# Antibody edits against Primosomal replication protein N

The target is Primosomal replication protein N from Ferrimonas.

Target sequence: MSSVNRLVLTGTVPRAPKTLTGINGVPHSYFLLEHRSMQMEAGHKRPVYCKIQVVLSGHDTQPLLRYLELGCNITVAGFVGWQQGRDGQSKLVLHADTIEPIC

Starting antibody Fv: VH: EVQLVQSGAEVKKPGASVKVSCKASGYTFTKFSIHWVRQAPGQGLEWIGGIFPKIRYTKYRQKFQGRVTMTADTSTSTVYMELSSLRSEDTAVYYCARPLYDEENKGIIDDLGVWGQGTLVTVSS VL: DVQVTQSPSSLSASVGDRVTITCRSSQSLTDFWDFKYLSWYLHKPGKAPQLLIYEGSNRASGVPDRFSGSGSGTDFTLTISSLQPEDFATYYCMQNYENPYTFGQGTKVEIK

Co-folded model of the target and the binder:
Amino acid sequence: MSSVNRLVLTGTVPRAPKTLTGINGVPHSYFLLEHRSMQMEAGHKRPVYCKIQVVLSGHDTQPLLRYLELGCNITVAGFVGWQQGRDGQSKLVLHADTIEPIC
Amino acid sequence: EVQLVQSGAEVKKPGASVKVSCKASGYTFTKFSIHWVRQAPGQGLEWIGGIFPKIRYTKYRQKFQGRVTMTADTSTSTVYMELSSLRSEDTAVYYCARPLYDEENKGIIDDLGVWGQGTLVTVSS
Amino acid sequence: DVQVTQSPSSLSASVGDRVTITCRSSQSLTDFWDFKYLSWYLHKPGKAPQLLIYEGSNRASGVPDRFSGSGSGTDFTLTISSLQPEDFATYYCMQNYENPYTFGQGTKVEIK
Repeated sequence: MSSVNRLVLTGTVPRAPKTLTGINGVPHSYFLLEHRSMQMEAGHKRPVYCKIQVVLSGHDTQPLLRYLELGCNITVAGFVGWQQGRDGQSKLVLHADTIEPIC
Repeated sequence: EVQLVQSGAEVKKPGASVKVSCKASGYTFTKFSIHWVRQAPGQGLEWIGGIFPKIRYTKYRQKFQGRVTMTADTSTSTVYMELSSLRSEDTAVYYCARPLYDEENKGIIDDLGVWGQGTLVTVSS
Repeated sequence: DVQVTQSPSSLSASVGDRVTITCRSSQSLTDFWDFKYLSWYLHKPGKAPQLLIYEGSNRASGVPDRFSGSGSGTDFTLTISSLQPEDFATYYCMQNYENPYTFGQGTKVEIK
């Protein structure tokens, strides 16, 4: 049996993505995804808000950056992992392989 | 080559409205946001808001919400900022500005790299 | 809103002096990935502001290397290593970590 690790989330990008190219020439693009929705839980509607750190790694993901325009809703999919940031905080990071714009 | 050219100075009475234009050239207009910043006499710089022309998405500083409207005309590569219900404290030089482009990483940096020449708006009775 | 405060509000200096201006933020401007959302601008009367330093420490194109930026978290510094006659101006820091973008109150650098 393989373990499933897939997160799909729709949201907006509040700040421009940042791209760094590592020593090995592999680009990594970083951004924050902000999600707001109304969800049904136990028969009740409730507002939901969250933020998640997103990374696009490798040359194959770089074309997806064109969808990261401010004010545009996007649906992002990939796998999640828990990691410590350079700011010392630990957070979930979404390693994205798919972005679909909803403009 | 990248340029932002603003409309000329305006003199207005209290209660009137003013509409300042910012014509962009030398880049793909719909790729970048345009921000507006003002400086009143003897004061520092104050961010008013921004517009992303492709989808006409706007964000305004709360103190201007309800008095400011930013629009874009993609056919002329021009952004407009309209400020209504003018008061004497709205006397200022108004600048449009565009984010920086990082050629090395092929990305937009939201720090304001390109500026228009400024438009003096004077509100006097 | 995120507030940024500059120090000093003004200073007098001579050509050739080393000048240091600080900018302190009400919250960290350094994100999870170590990107810094703090920039520095030069502004002279009758002219448009000019970007000097972006992302905390990077010089904008055409900015002389006597200008340097440093810092992280809540504390940032602009340094002019040897002041030139054209450097007498007002300097501003700006944060764009969150909307609304906010500027420091400015630091006026005057000739002694």

All structures and binding effects described here are computed predictions, and none has been measured.

## Heavy-chain loops and the Lys18 surface

The first candidate changes H:Phe52 to Lys, H:Tyr57 to Leu and L:Tyr37 to Arg (H: and L: mark the heavy and light chains, target residues have no prefix, and each chain is numbered sequentially). The predicted verdict is impaired binding relative to the parent, the best design so far. In the parent, H:Phe52 grazes Leu70, H:Tyr57 rests on Gly71, and L:Tyr37 lies against Arg15 and Lys18. Arginine might repel that basic pair, but the candidate has no reliable pose to confirm this.

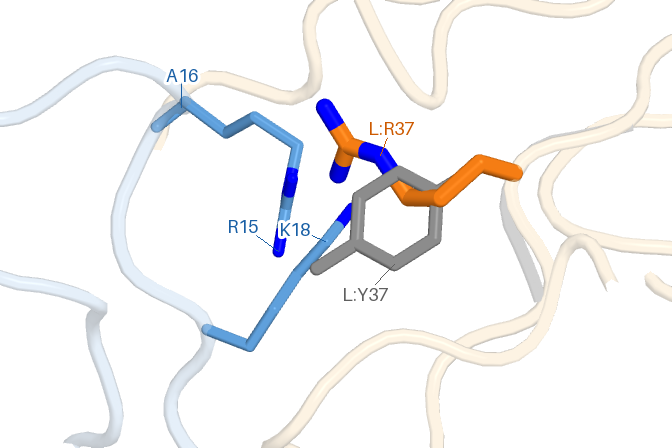
L:Tyr37 to Arg, overlaid on the parent's pose, with the old side chain gray, the new one orange, and target Arg15, Ala16 and Lys18 blue. Only one of the repeated predictions is pictured each time, with dashes for its possible hydrogen bonds; a bond that most other predictions lack is treated as absent in the text.

Changing H:Phe52 to Asp and L:Phe35 to Ser is predicted to be detrimental to binding. The parent's L:Phe35 covers Lys18, Leu20 and Tyr30, a surface that serine is probably too small to span. The new pose is uncertain, and the two effects cannot be separated.

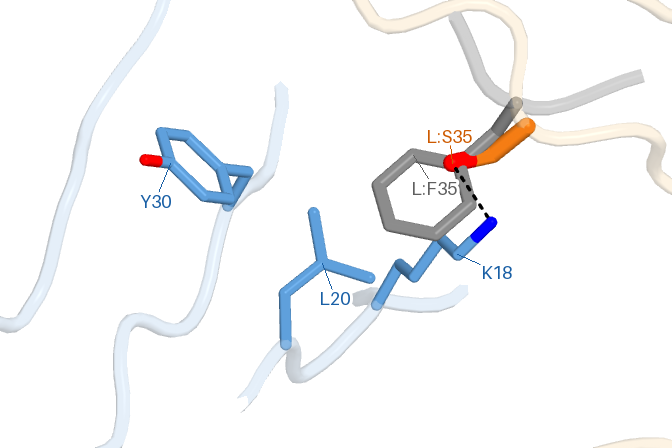
L:Phe35 to Ser, beside Lys18, Leu20 and Tyr30.

With H:Gly107 changed to Ile, the modelled complex appears less stable than the parent's. This CDR-H3 glycine has no consistent target contact and the candidate cannot be placed with confidence, so contacts do not explain the loss.

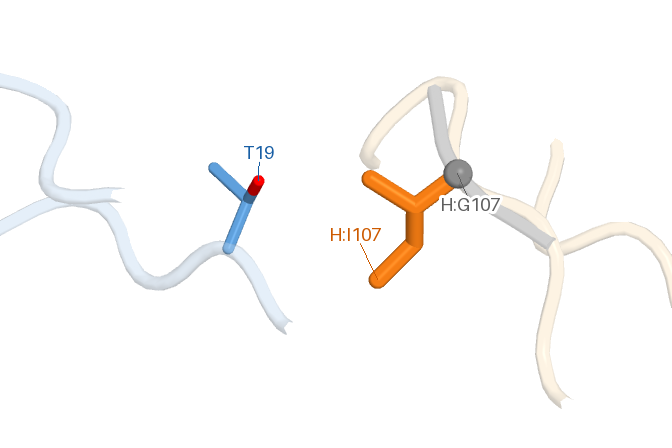
H:Gly107 to Ile near Thr19, overlaid on the parent's pose.

After H:Phe52 to Asp and H:Gly107 to Ile together, predicted binding moves upward, and this candidate becomes the parent. H:Asp52 trades a glancing contact with Leu70 for a salt bridge to Arg66, while H:Ile107 meets Thr19. The pose shifts: H:Ser33 and H:His35 gain hydrogen bonds to Glu69, and H:Tyr57 reaches Cys72. In exchange, H:Lys54 loses its packing and salt bridge with Glu69, and H:Ile55 leaves Gly71. Since the isoleucine alone is unfavorable, the aspartate makes the difference in this pairing, perhaps by securing the shifted pose.

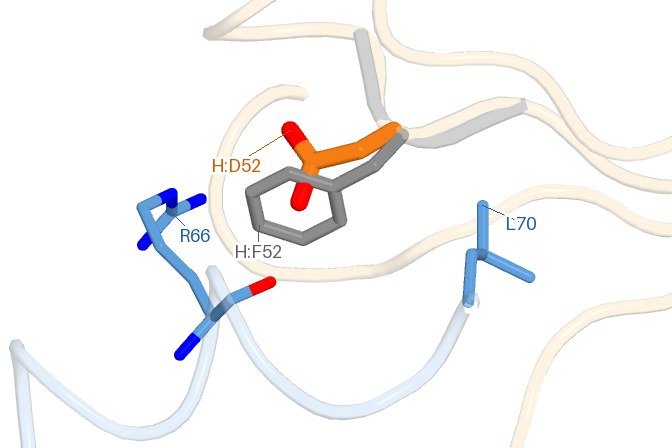
H:Phe52 to Asp near Arg66 and Leu70, with the old binder overlaid on the new pose.

## Light-chain loops and the Leu70 region

Changing H:Asp110 to Arg and L:Phe32 to Asp greatly weakens the predicted association. H:Asp110 touches Ala16 and the similarly charged Glu69, so a positive residue looks plausible there. However, L:Phe32 packs against Gln53, Gly85 and Lys91, and its backbone bonds to that of Arg86. Losing this ring may outweigh any charge benefit, although no dependable pose emerges.

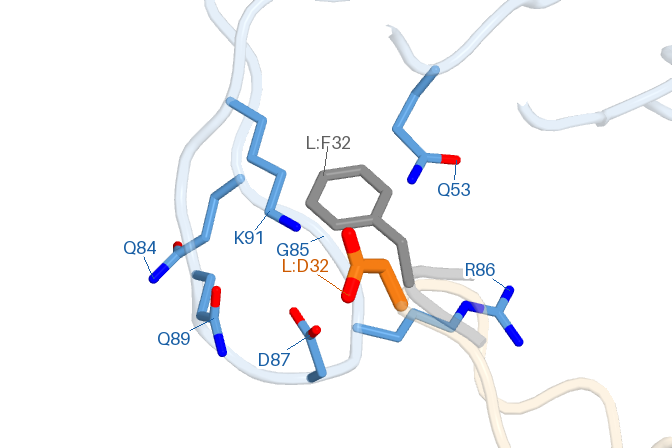
L:Phe32 to Asp, overlaid on the parent's pose near Gln53, Gly85, Arg86 and Lys91.

For H:Tyr57 to Arg, L:Phe35 to Tyr and L:Tyr37 to Trp, the computed verdict is a severely impaired binder. The parent's H:Tyr57 spans Leu70, Gly71, Cys72 and Cys103. Both light-chain rings touch Lys18, and L:Tyr37 also bonds to the Ala16 backbone. Larger rings may fit poorly here, but the unresolved pose leaves the cause open.

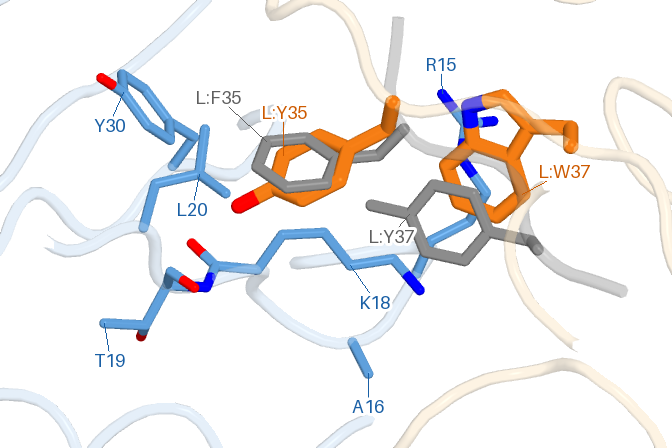
L:Phe35 to Tyr and L:Tyr37 to Trp, with Arg15, Ala16, Lys18, Leu20 and Tyr30.

The edit L:Asn99 to Phe is expected to benefit binding and is carried forward. Asparagine only brushes Pro14 and Leu70, whereas phenylalanine packs against Leu70. Covering this hydrophobic side chain with a nonpolar ring probably accounts for the gain.

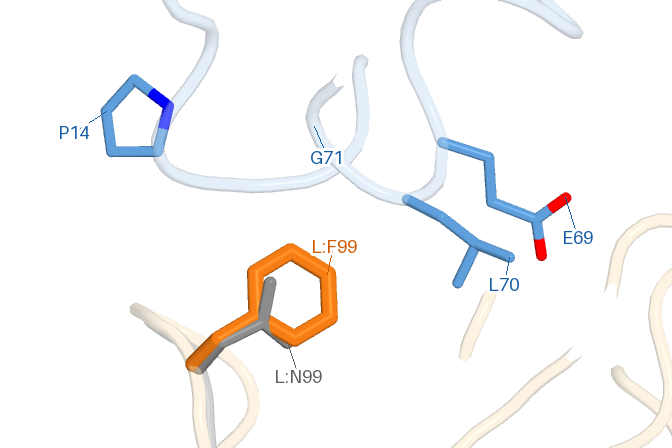
L:Asn99 to Phe, with Pro14, Glu69, Leu70 and Gly71.

Carrying L:Tyr37 to His and L:Phe99 to Gly, the modelled complex appears far less stable than the parent's. Glycine removes the ring on Leu70, and histidine offers Arg15 and Lys18 less surface than tyrosine. Both could cost packing, though the new geometry is uncertain.

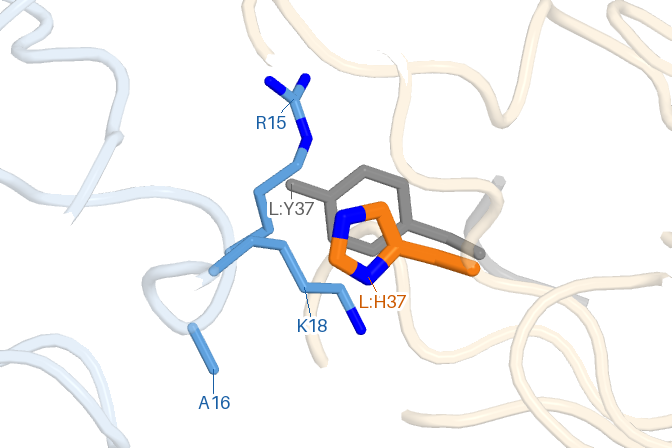
L:Tyr37 to His, overlaid on the parent's pose beside Arg15, Ala16 and Lys18.

After L:Phe32 to His and L:Phe35 to Gln, computed binding moves sharply downward. The parent's rings lie on separate patches, one around Gly85 and Lys91 and the other around Leu20 and Tyr30. More polar replacements may loosen both, and no clear binding mode is found.

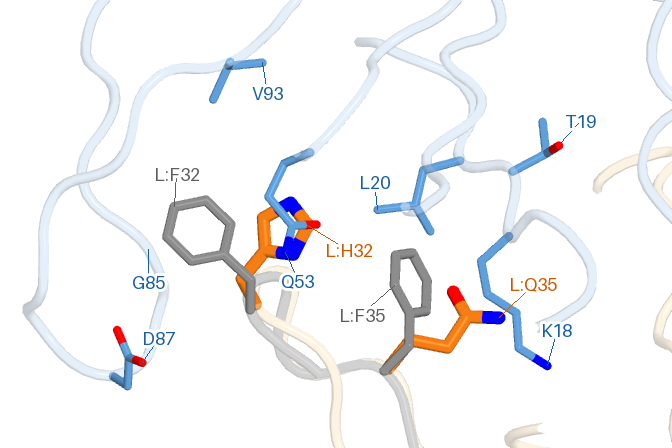
L:Phe32 to His and L:Phe35 to Gln, overlaid on the parent's pose near Lys18, Leu20, Gln53 and Gly85.

Changing H:Ser33 to His, H:Ile55 to Gln and L:Phe32 to Ser greatly weakens the modelled association. In the parent, H:Ser33 bonds to Glu69, H:Ile55 lies against Arg66 and Tyr67, and L:Phe32 covers the Gly85 patch. Three contact sites change at once, and without a trustworthy pose none can be singled out.

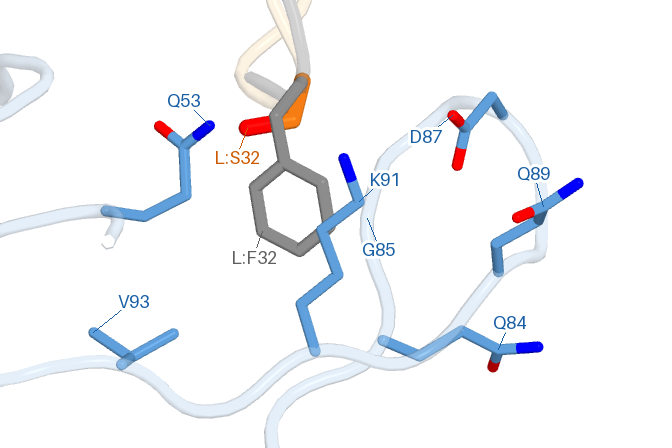
L:Phe32 to Ser, overlaid on the parent's pose near Gln53, Gly85 and Lys91.

For L:Phe35 to Leu and L:Glu55 to Arg, the predicted verdict is a much poorer binder. Both original residues contact Lys18, the glutamate through a salt bridge. Arginine would turn that attraction into repulsion, and leucine lacks a flat face for packing. Both explanations are inferences, since the candidate's placement is unclear.

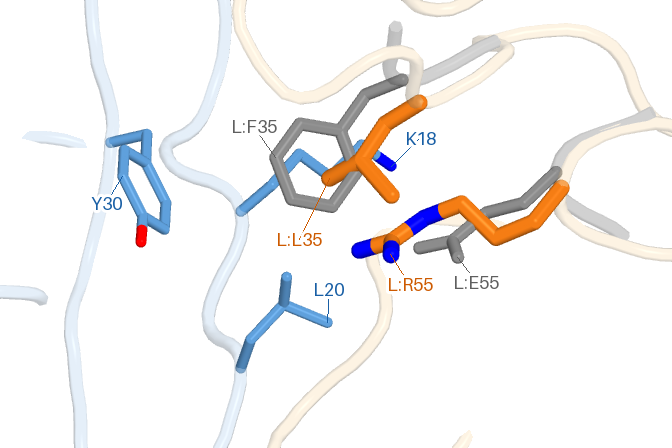
L:Phe35 to Leu and L:Glu55 to Arg, overlaid on the parent's pose beside Lys18, Leu20 and Tyr30.

## CDR-L1 between Tyr30 and Arg86

The edit L:Asp34 to Gly is predicted to be beneficial and joins the parent. Aspartate packs against Arg86, while glycine hardly reaches it, so the contacts do not explain the gain. Glycine's backbone freedom might help the loop seat its neighboring rings.

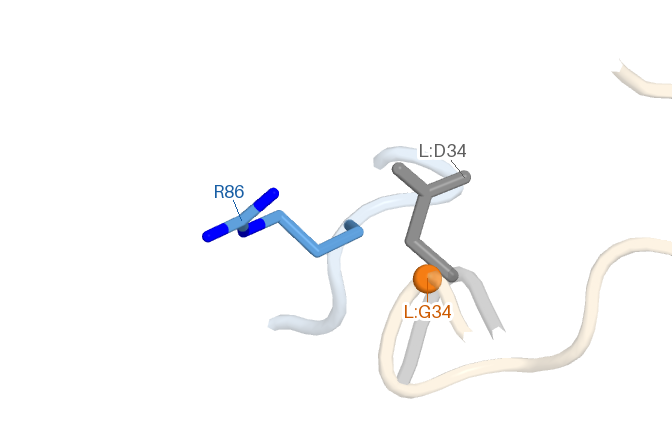
L:Asp34 to Gly, beside Arg86.

With H:Ser33 to Arg, L:Trp33 to Phe and L:Tyr97 to Glu, the computed complex appears far less stable than the parent's. The original residues form hydrogen bonds to Glu69, Gln53 and Arg15, respectively, and L:Trp33 also contacts Tyr30, Val55, Gln83 and Val93. Phenylalanine is smaller and lacks the indole hydrogen-bond donor. That may contribute, but no firm pose is available to check it.

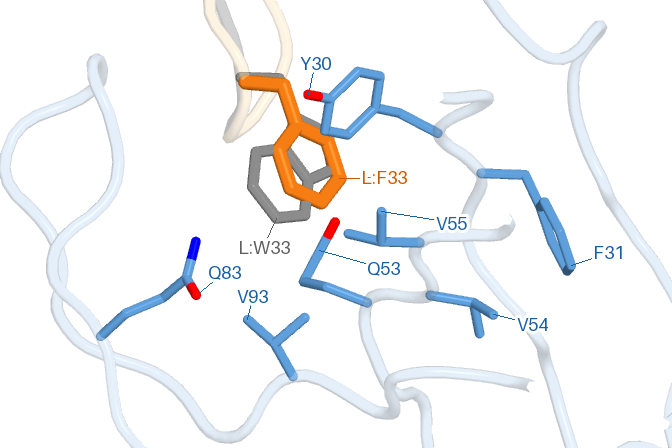
L:Trp33 to Phe, among Tyr30, Gln53, Val55, Gln83 and Val93.

After L:Phe35 to Arg, predicted binding moves downward. Arginine keeps contact with Lys18 and Tyr30 and bonds to the Lys18 backbone, while L:Tyr37 gains a bond to the Ala16 backbone. The Leu20 contact disappears, however, suggesting that nonpolar packing is worth more here than the added hydrogen bonds.

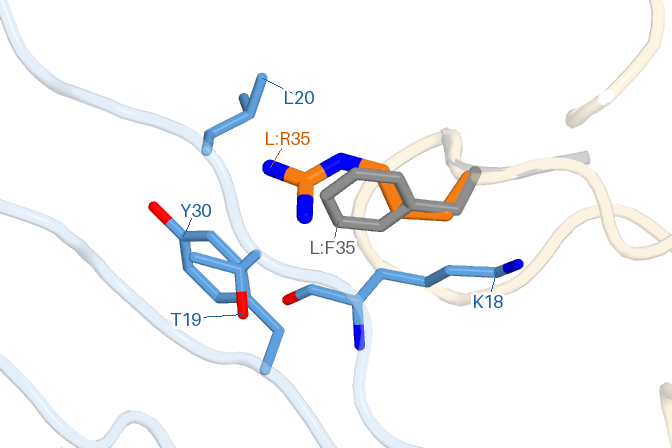
L:Phe35 to Arg, with Lys18, Thr19, Leu20 and Tyr30.

The edit L:Phe32 to Ala greatly weakens the predicted association. Alanine retains only Lys91, giving up Gln53, Gln84, Gly85 and the backbone bond to Arg86. Elsewhere L:Phe99 loses Pro14, and new contacts from H:Asn105 to Thr21 and L:Trp33 to Gly85 do not compensate. This single edit isolates the ring, which probably both supplies packing and positions the loop backbone.

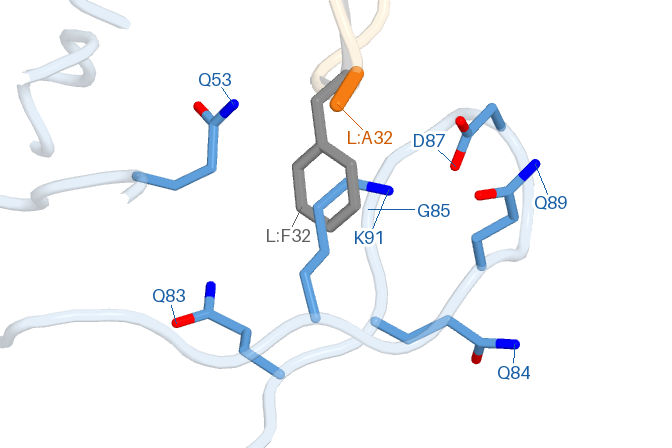
L:Phe32 to Ala, with Gln53, Gln84, Gly85 and Lys91.

## The target loops around Gly71 and Pro14

For H:Tyr57 to Trp, L:Phe35 to Ser and L:Tyr37 to Thr, the modelled verdict is severely impaired binding. Two rings around Lys18 give way to short polar side chains, while a bulkier ring must fit the patch of Leu70, Gly71, Cys72 and Cys103. Lost packing or crowding could be responsible, and the pose remains undetermined.

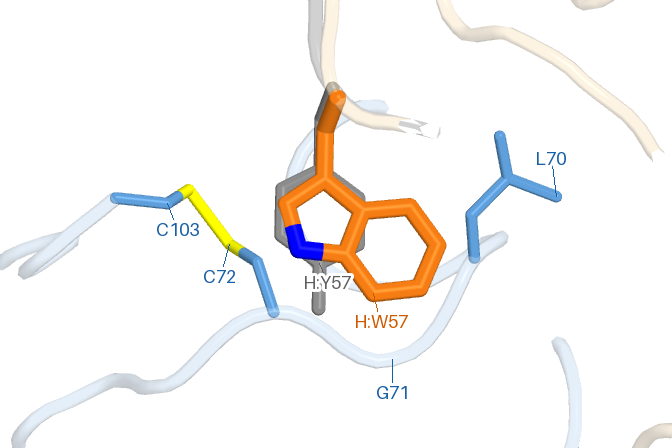
H:Tyr57 to Trp, overlaid on the parent's pose beside Leu70, Gly71, Cys72 and Cys103.

Changing H:Asp110 to Tyr, L:Glu98 to Ile and L:Phe99 to Trp is expected to benefit binding, and all three edits are kept. H:Tyr110 removes a negative charge near Glu69, keeps the Ala16 and Glu69 contacts, and adds Pro17. L:Trp99 still covers Pro14 and Leu70 and gains a backbone-to-backbone bond with Pro14. L:Ile98, like the glutamate, only skims the target, and H:His35 regains a bond to Glu69. Charge relief and broader packing may both help, but no edit can take sole credit.

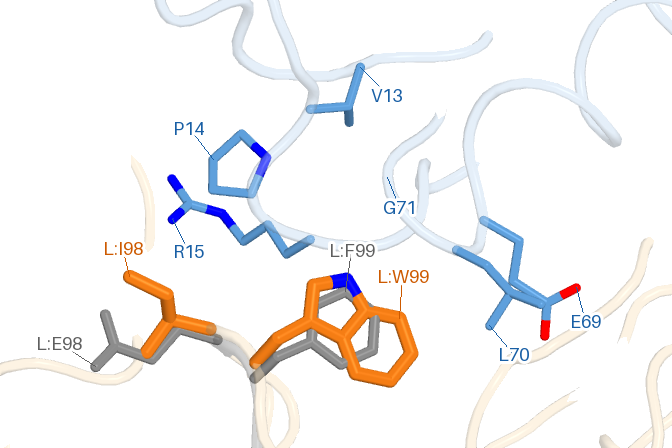
L:Phe99 to Trp and L:Glu98 to Ile, with Pro14, Arg15, Glu69 and Leu70.

## The whole interface

This last candidate is the best overall, with a confidently modelled interface and far better predicted binding than the start. It carries H:Asp52, H:Ile107, H:Tyr110, L:Gly34, L:Ile98 and L:Trp99.

Final sequence: VH: EVQLVQSGAEVKKPGASVKVSCKASGYTFTKFSIHWVRQAPGQGLEWIGGIDPKIRYTKYRQKFQGRVTMTADTSTSTVYMELSSLRSEDTAVYYCARPLYDEENKIIIYDLGVWGQGTLVTVSS VL: DVQVTQSPSSLSASVGDRVTITCRSSQSLTDFWGFKYLSWYLHKPGKAPQLLIYEGSNRASGVPDRFSGSGSGTDFTLTISSLQPEDFATYYCMQNYIWPYTFGQGTKVEIK

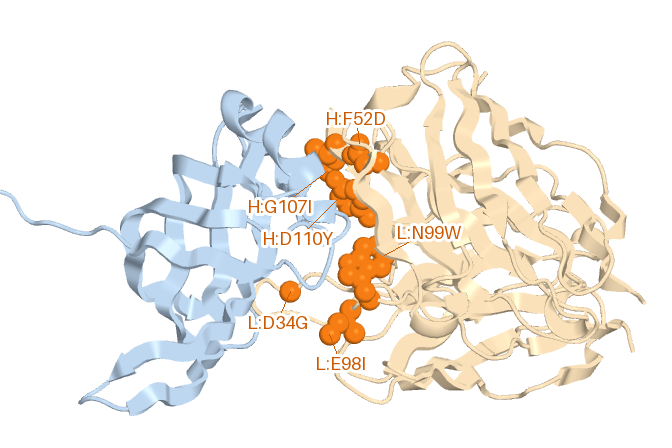
The final complex, with the target pale blue, the binder pale orange, and side chains that differ from the start as orange spheres.

The predictions favor an aromatic CDR-L1. The clearest evidence supports L:Phe32 against Gln53, Gly85 and Lys91, and L:Phe35 across Lys18, Leu20 and Tyr30. Combined edits also suggest keeping L:Trp33 at Gln53, L:Tyr37 and L:Tyr97 at Arg15, and the acidic L:Glu55 at Lys18. Within CDR-L1, L:Gly34 is preferred to aspartate.

Around Leu70, the favored design offers rings at L:99 and H:57. It meets Arg66 with H:Asp52, an edit favorable alongside H:Ile107, and meets Glu69 with hydrogen bonds from H:Ser33 and H:His35 and packing from the neutral H:Tyr110.

The predictions argue against shrinking the CDR-L1 rings, trading their packing for polar contacts, or introducing H:Ile107 alone. More tentatively, they also disfavor positive charge beside Arg15 and Lys18 and bulky replacements for H:Ser33.